Q: The starting design is a nanobody against an anti-sigma regulatory factor, a Ser/Thr protein kinase from Sedimentibacter.

Starting design: QVQLVESGGALVQPGGSLRLSCAASGFTISTSILRWYRQAPGKEREWVAGMAAETGGTSYEDSVKGRFTISRDDARNTVYLQMNSLKPEDTAVYYCNVWSNGNYWGQGTQVTVSS

Target, possibly one domain of the protein: MTENFLKRYSFNIAANDFINAGKASSAIKGNLKSMGINAHIVRRIAIISYEAEINIVIHSLGGQLHCDLYHDRIVITSNDVGPGINDIEMAMTEGFSTAPESVRELGFGAGMGLPNMKKYSDDFKITSGSNGTEIVITIFL

Here is the predicted structure of the unmutated complex.
Amino acid sequence: MTENFLKRYSFNIAANDFINAGKASSAIKGNLKSMGINAHIVRRIAIISYEAEINIVIHSLGGQLHCDLYHDRIVITSNDVGPGINDIEMAMTEGFSTAPESVRELGFGAGMGLPNMKKYSDDFKITSGSNGTEIVITIFL
Amino acid sequence: QVQLVESGGALVQPGGSLRLSCAASGFTISTSILRWYRQAPGKEREWVAGMAAETGGTSYEDSVKGRFTISRDDARNTVYLQMNSLKPEDTAVYYCNVWSNGNYWGQGTQVTVSS
């Protein structure tokens, strides 16, 4: 399914690249601000894109993050090469903690990445398997 | 026009090797997510290997680990699947998939492993 976006920002995200983690989401935030996108929308996208970026760094073997600007919406897409999410329903449980993982240097609010992406989105779609995880998030302007 | 064309499929004896190629036109693979899938007769398409091209991360389905290698040649804009120690259960149509500006599929190339 193809639609013409007005602008695309694309970022390749390396697994375990903690030095550069957050740079893609910061660039998305800055670009949208410079285009005059509403501050509330920019803040939601900053949260969503950061969580998506960190998912690729921490839980995948590498992938891409896209931010597509359309006339009436912004679409954030992440796609990675694996290994996938074993239990999407569990991972979507707000407040559910896999505490052992939260104490690592990776210590982002354990179990809050996917719930936060859904919470701040107008539409949230996720597909995951051993071939990787794809997340597609829509925010209406 | 965006196009993916697979080639290199052949009839091979068990234990043999093949290299599949997937030539891309209309977009650049060097910043794409690259995957190979296969579909045996009467079965659903299954994932075989993946690569985050620019960052170099690779992944493989368990049954092919150590035998298959995904790679690319940026100058030729081509994805490869090197298949070694082939087994009859590797018999399938192999498909190249590239996720980039869109999600693109080739038409497939037949690999048959038979004694």

How does the binder sit?

A: It covers several target strands and their neighbouring loops. All structures and outcomes here are computed, with each swap's effect inferred from a modelled interface rather than measured. Numbering runs sequentially along each chain, not by an antibody scheme.

In CDR1, the T31 backbone hydrogen-bonds to target Q64, and I33 rests against target G63, Q64 and V81. Binder R35 bonds to target N79 and the backbones of D80 and N131. From the framework, Y37 bonds to target N131, while W47 lies against target S130 and N131.

In CDR2, A52 meets target G62 and V81, E54 bonds to target N12, T55 touches target A14, and S59 bonds to the backbone of target V81. In CDR3, W99 spans target Q64, H66, T77 and N79 and bonds to E134. The backbones of binder S100 and N101 bond to target R8.

Q: Take that design as the template. Does A52S hurt binding?

A: Yes, it is predicted to hurt badly. Binder A52 fits against target G62 and V81, whereas the serine variant has no reliable placement. Serine adds only a hydroxyl, so this spot may be tight, or a poor place to bury a polar group.

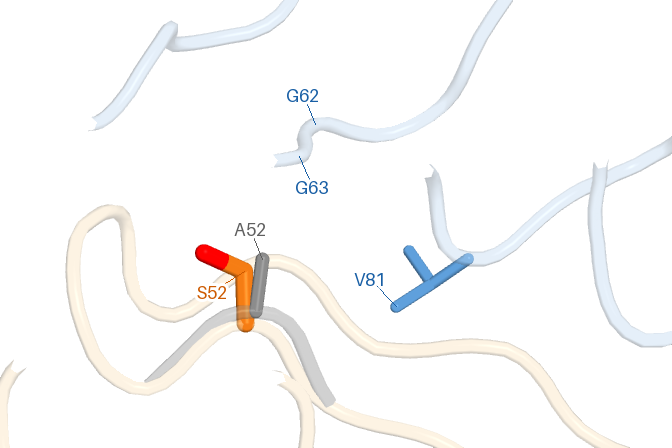
A52S overlaid on the template's pose near target G62, G63 and V81, with the old side chain gray, the new one orange and target residues blue. These views use one predicted model apiece and draw its polar contacts as dashes; a bond that most other predictions lack is treated as absent in the text.

Q: How would R35F, A52I and N101E together change the interaction?

A: They would be expected to weaken it greatly, and no dependable pose emerges. Phenylalanine cannot make binder R35's hydrogen bonds, isoleucine adds bulk beside target G62 and V81, and glutamate puts a charge where the binder's backbone met target R8. The blame cannot be divided among them.

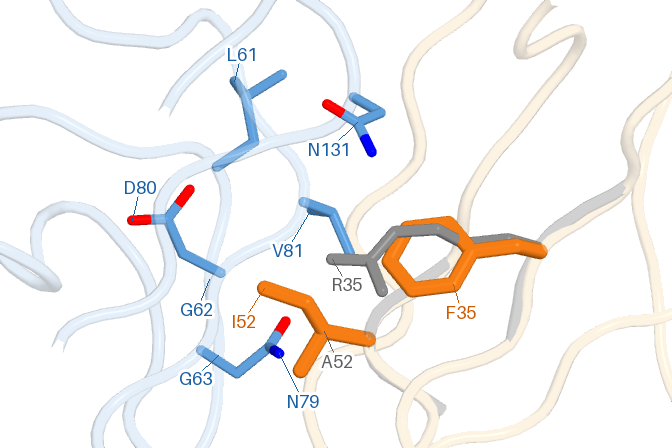
R35F and A52I overlaid on the template's pose near target G62, N79, D80, V81 and N131.

Q: Rate T31Q, T58I and S100R together as positive, negative or null for affinity.

A: Positive, by prediction, and this variant becomes the template. Binder Q31 keeps the backbone bond to target Q64, and position 58 in CDR2 only grazes target L61 with either side chain. Binder R100 loses the backbone bond to target R8 and just brushes R8 and H66.

Elsewhere, binder N101 trades its backbone bond to target R8 for packing against it and a bond to target D68, while binder E54 stops packing against target N12. The resettling of N101 may help, but no single swap can take the credit.

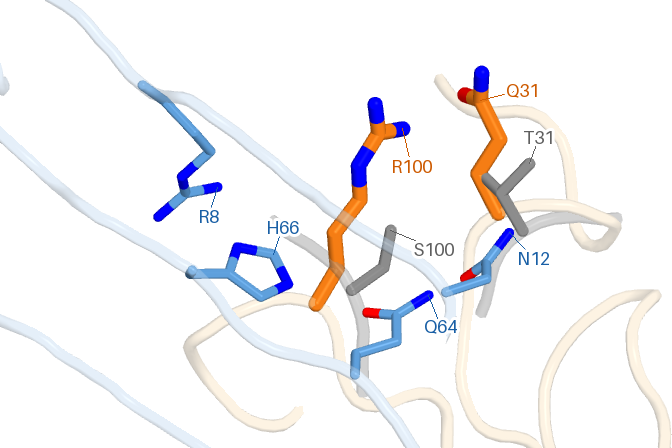
T31Q and S100R with target R8, N12, Q64 and H66.

Q: Assess whether I33L damages binding.

A: It does; predicted binding suffers, so the template keeps isoleucine. Binder I33 now lies against target G63, Q64 and N79, and leucine retains these while also reaching target D80 and V81. The broader contact doesn't explain the decline.

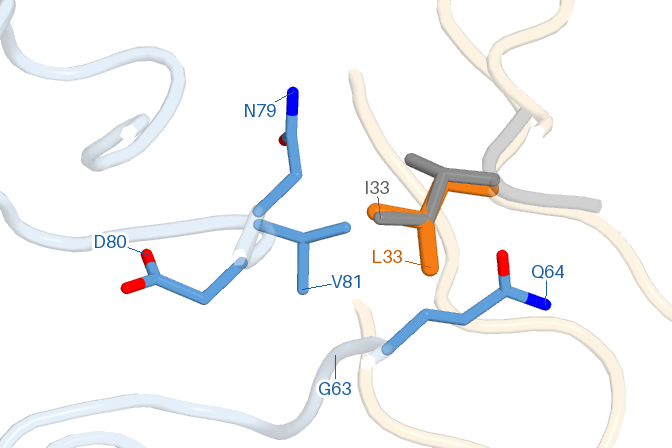
I33L with target G63, Q64, N79, D80 and V81.

Q: Determine whether binding rises after R35H.

A: No, predicted binding falls steeply. Binder R35 reaches target N79 and the backbones of D80 and N131, but with histidine the complex has no trustworthy pose. Histidine can form hydrogen bonds, yet it is shorter and usually neutral, so it probably cannot bridge those partners.

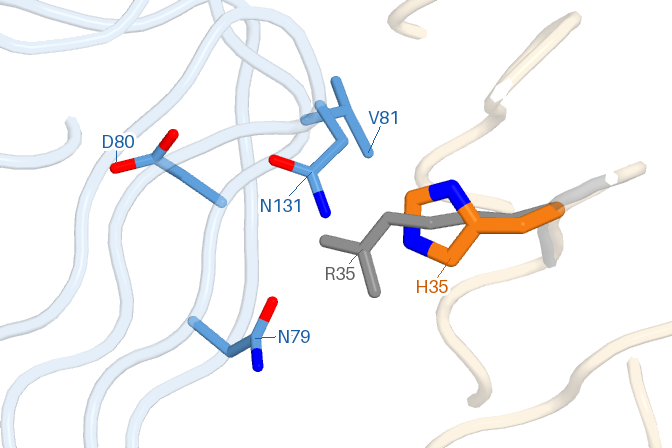
R35H overlaid on the template's pose near target N79, D80, V81 and N131.

Q: Which better describes the S59N variant, a stronger binder than the template or a weaker one?

A: A stronger binder, as modelled, and it becomes the template. Binder S59 bonds only to the backbone of target V81. Asparagine keeps that bond, adds one to the backbone of target S130 and settles against target L61. Its longer side chain, with an amide that both donates and accepts hydrogen bonds, seems well suited to linking these loops.

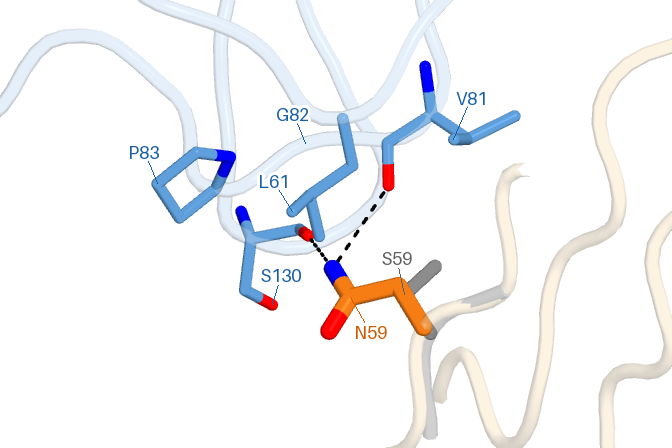
S59N with target L61, V81, G82, P83 and S130.

Q: Does combining R35W, A52Y and G57M hurt binding?

A: Yes, the prediction is far worse, with no convincing placement. Tryptophan displaces binder R35's polar network, tyrosine puts a ring where alanine met target G62 and V81, and methionine replaces a CDR2 glycine that skimmed target L61 and V81. Crowding is plausible, though the swaps cannot be judged separately.

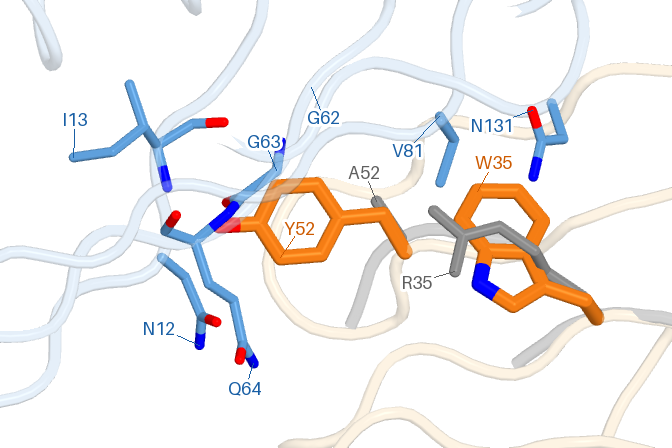
R35W and A52Y overlaid on the template's pose near target G62, G63, Q64, V81 and N131.

Q: How would I33F change the interaction?

A: It would weaken it sharply, according to the prediction. In this template, binder I33 leans on target Q64 and N79, while the phenylalanine variant finds no reliable pose. Both residues are hydrophobic, so the likely problem is the size and rigidity of the ring.

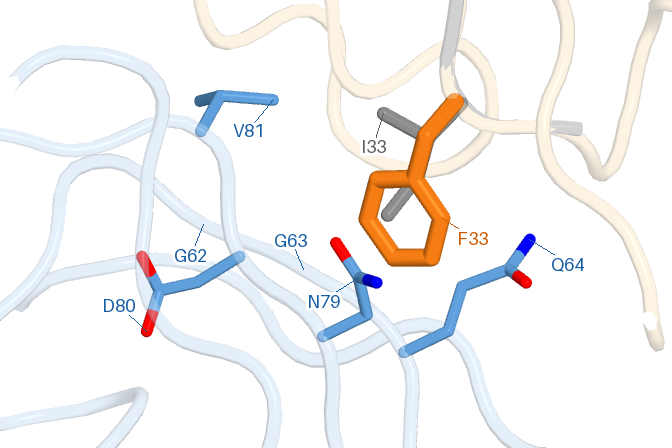
I33F overlaid on the template's pose near target G63, Q64, N79, D80 and V81.

Q: Rate R35I as positive, negative or null for affinity.

A: Strongly negative, by prediction, and the pose becomes uncertain. Isoleucine's side chain offers no hydrogen bonds to replace arginine's with target N79, D80 and N131. Together with the histidine result, this suggests the binder needs both reach and hydrogen-bond donors here.

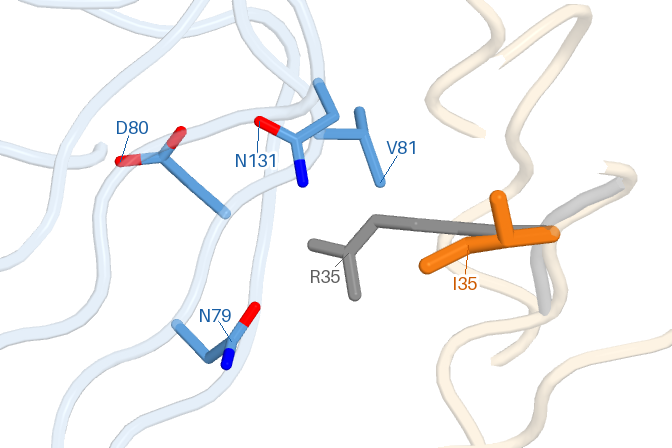
R35I overlaid on the template's pose near target N79, D80, V81 and N131.

Q: Assess whether I33L damages binding on the present template, which carries N59.

A: It doesn't; predicted binding improves, and leucine joins the template. Binder I33 touches target Q64 and N79, and L33 extends that to target G63, D80 and V81.

These are the same leucine contacts that accompanied a decline earlier, and the two templates differ only by S59N. Binder L33 and N59 both meet target V81, so they may cooperate, but the contacts don't establish why the outcome reverses. Leucine's advantage should not be assumed in other backgrounds.

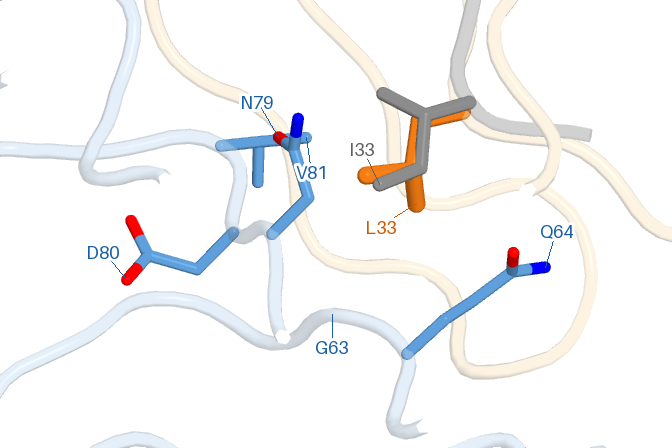
I33L with target G63, Q64, N79, D80 and V81.

Q: Determine whether binding rises after N101S.

A: No, it is predicted to fall. Binder N101 rests against target R8 and H66 and hydrogen-bonds to target D68 and T77. Serine makes only a bond to target R8. It remains polar, but appears too short to reach across these strands.

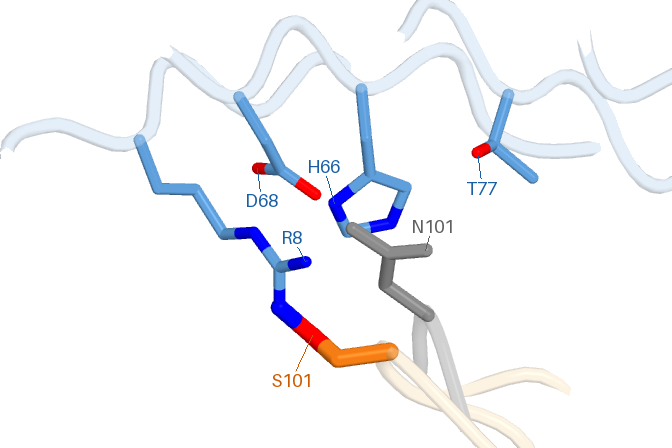
N101S with target R8, H66, D68 and T77.

Q: With S32V, N59K and N101I, is the variant a stronger binder than the template or a weaker one?

A: A much weaker one, as modelled, with no dependable pose. Binder S32 in CDR1 has only a glancing contact with target Q64. Lysine replaces the compact amide that bonds to the backbones of target V81 and S130, and isoleucine cannot supply side-chain bonds to target D68 and T77. Losing the asparagines is a plausible cause, but valine may also contribute.

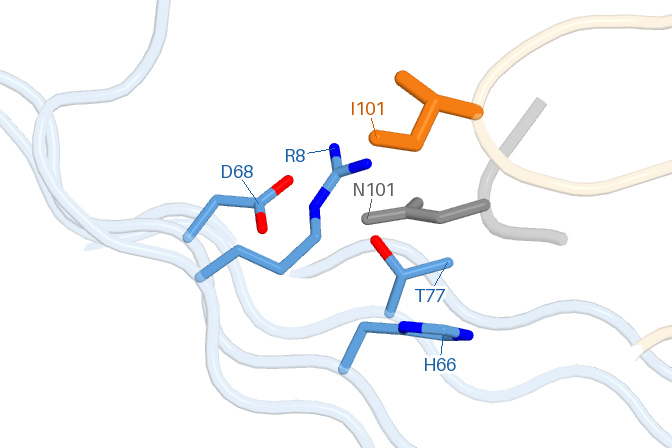
N101I overlaid on the template's pose near target R8, H66, D68 and T77.

Q: Does W99V hurt binding?

A: Yes, it is predicted to hurt a great deal. Binder W99 covers target Q64, H66, T77 and N79 and bonds to target E134, whereas valine merely grazes target Q64 and N79. The loss also spreads: binder Q31 loses a bond to target N12, L33 leaves target Q64, and R35 loses its bond to target N79. The broad ring seems to steady the surrounding interface.

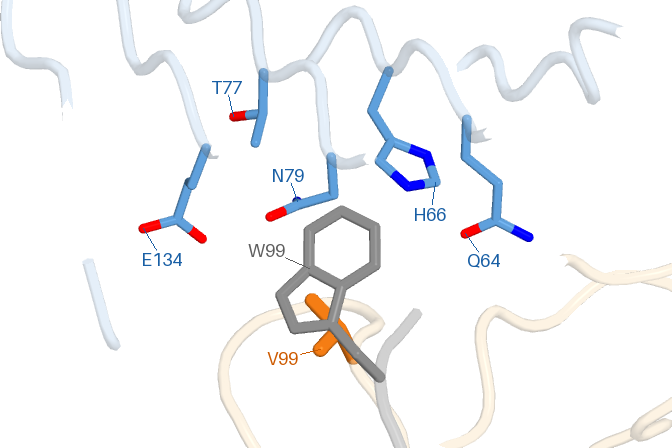
W99V with target Q64, H66, T77, N79 and E134.

Q: How would T55S, I58T and N59G together change the interaction?

A: They would be expected to weaken it greatly. Binder T55 lies against target N12 and A14, while serine, lacking the methyl, holds no consistent contact. Position 58 skims target L61 either way. Glycine at 59 gives up the bonds to the backbones of target V81 and S130 and only brushes L61. The losses point toward positions 55 and 59 without separating their effects.

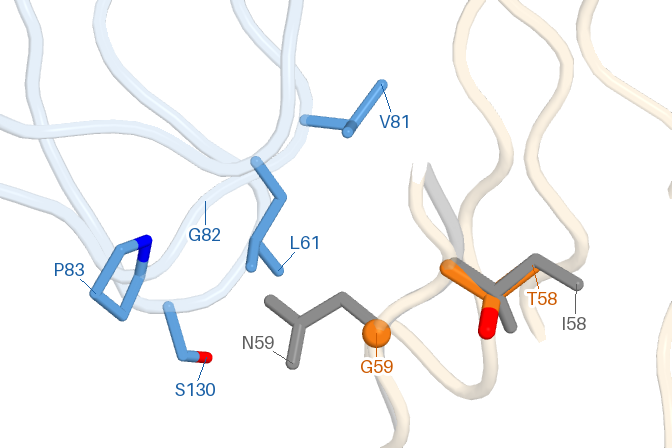
N59G and I58T with target L61, V81, G82, P83 and S130.

Q: Rate W99E as positive, negative or null for affinity.

A: Strongly negative, by prediction. Glutamate touches and bonds to target N79, but gives up the rest of tryptophan's coverage and puts a negative charge near the negative target E134. Binder R35 loses its bond to target N79, and N101 stops packing against target R8 and H66. New bonds to target R8, from binder N101 and the R100 backbone, don't compensate. Since neutral valine also does badly, losing the ring probably matters apart from any repulsion.

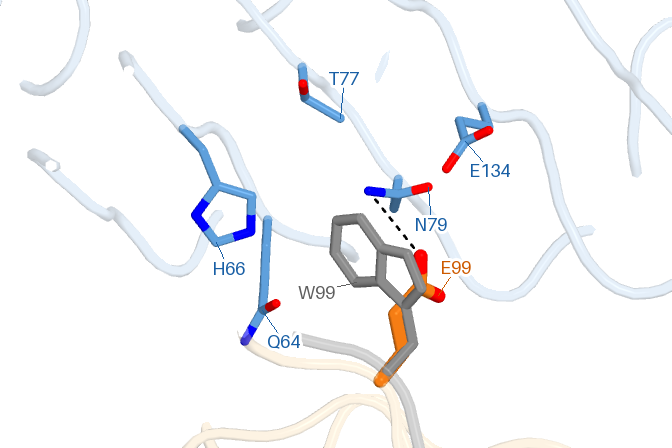
W99E with target Q64, H66, T77, N79 and E134.

Q: Assess whether L33Y damages binding.

A: It does; predicted binding suffers severely, and the template stays as it is. Binder L33 nestles among target G63, Q64, N79, D80 and V81, while the tyrosine variant cannot be placed reliably. As with phenylalanine, an aromatic ring seems too bulky for this space.

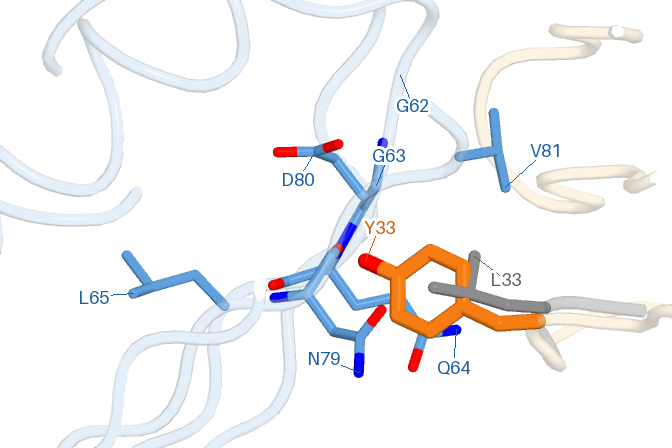
L33Y overlaid on the template's pose near target G63, Q64, N79, D80 and V81.

Q: Which design is best overall?

A: The one carrying T31Q, I33L, T58I, S59N and S100R. Its predicted binding is far better than the starting design's, and its interface is modelled with confidence.

Final design: QVQLVESGGALVQPGGSLRLSCAASGFTISQSLLRWYRQAPGKEREWVAGMAAETGGINYEDSVKGRFTISRDDARNTVYLQMNSLKPEDTAVYYCNVWRNGNYWGQGTQVTVSS

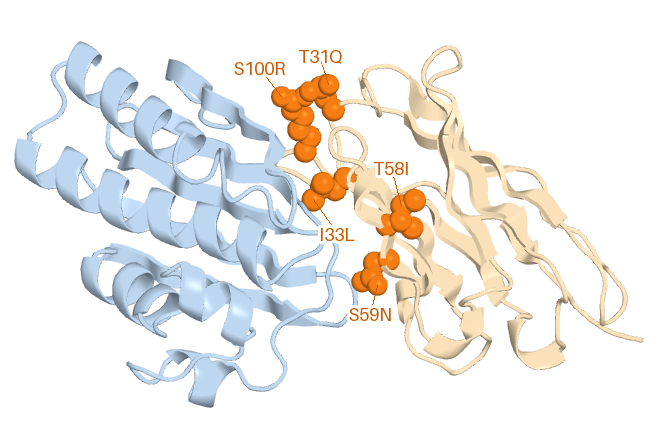
The whole final complex, with the target pale blue, the binder pale orange and the side chains that differ from the start as orange spheres.

Q: What does this target want from a binder?

A: The predictions favor tryptophan at binder position 99, covering the strands and bonding to target E134, and arginine at 35, bridging target N79, D80 and N131. They favor asparagine at 59 for the backbones of target V81 and S130, and at 101 for target D68 and T77. Position 52 appears to need something small and nonpolar like alanine. Position 33 suits a branched aliphatic residue, with leucine preferred only in the background containing N59.

Binder Y37, W47 and E54 make contacts but are never varied, and the individual worth of Q31, T55, I58 and R100 is unresolved. The predictions argue against aromatic rings at 33, shorter or nonpolar replacements at 35, serine at 52 or 101, and a small or acidic residue at 99.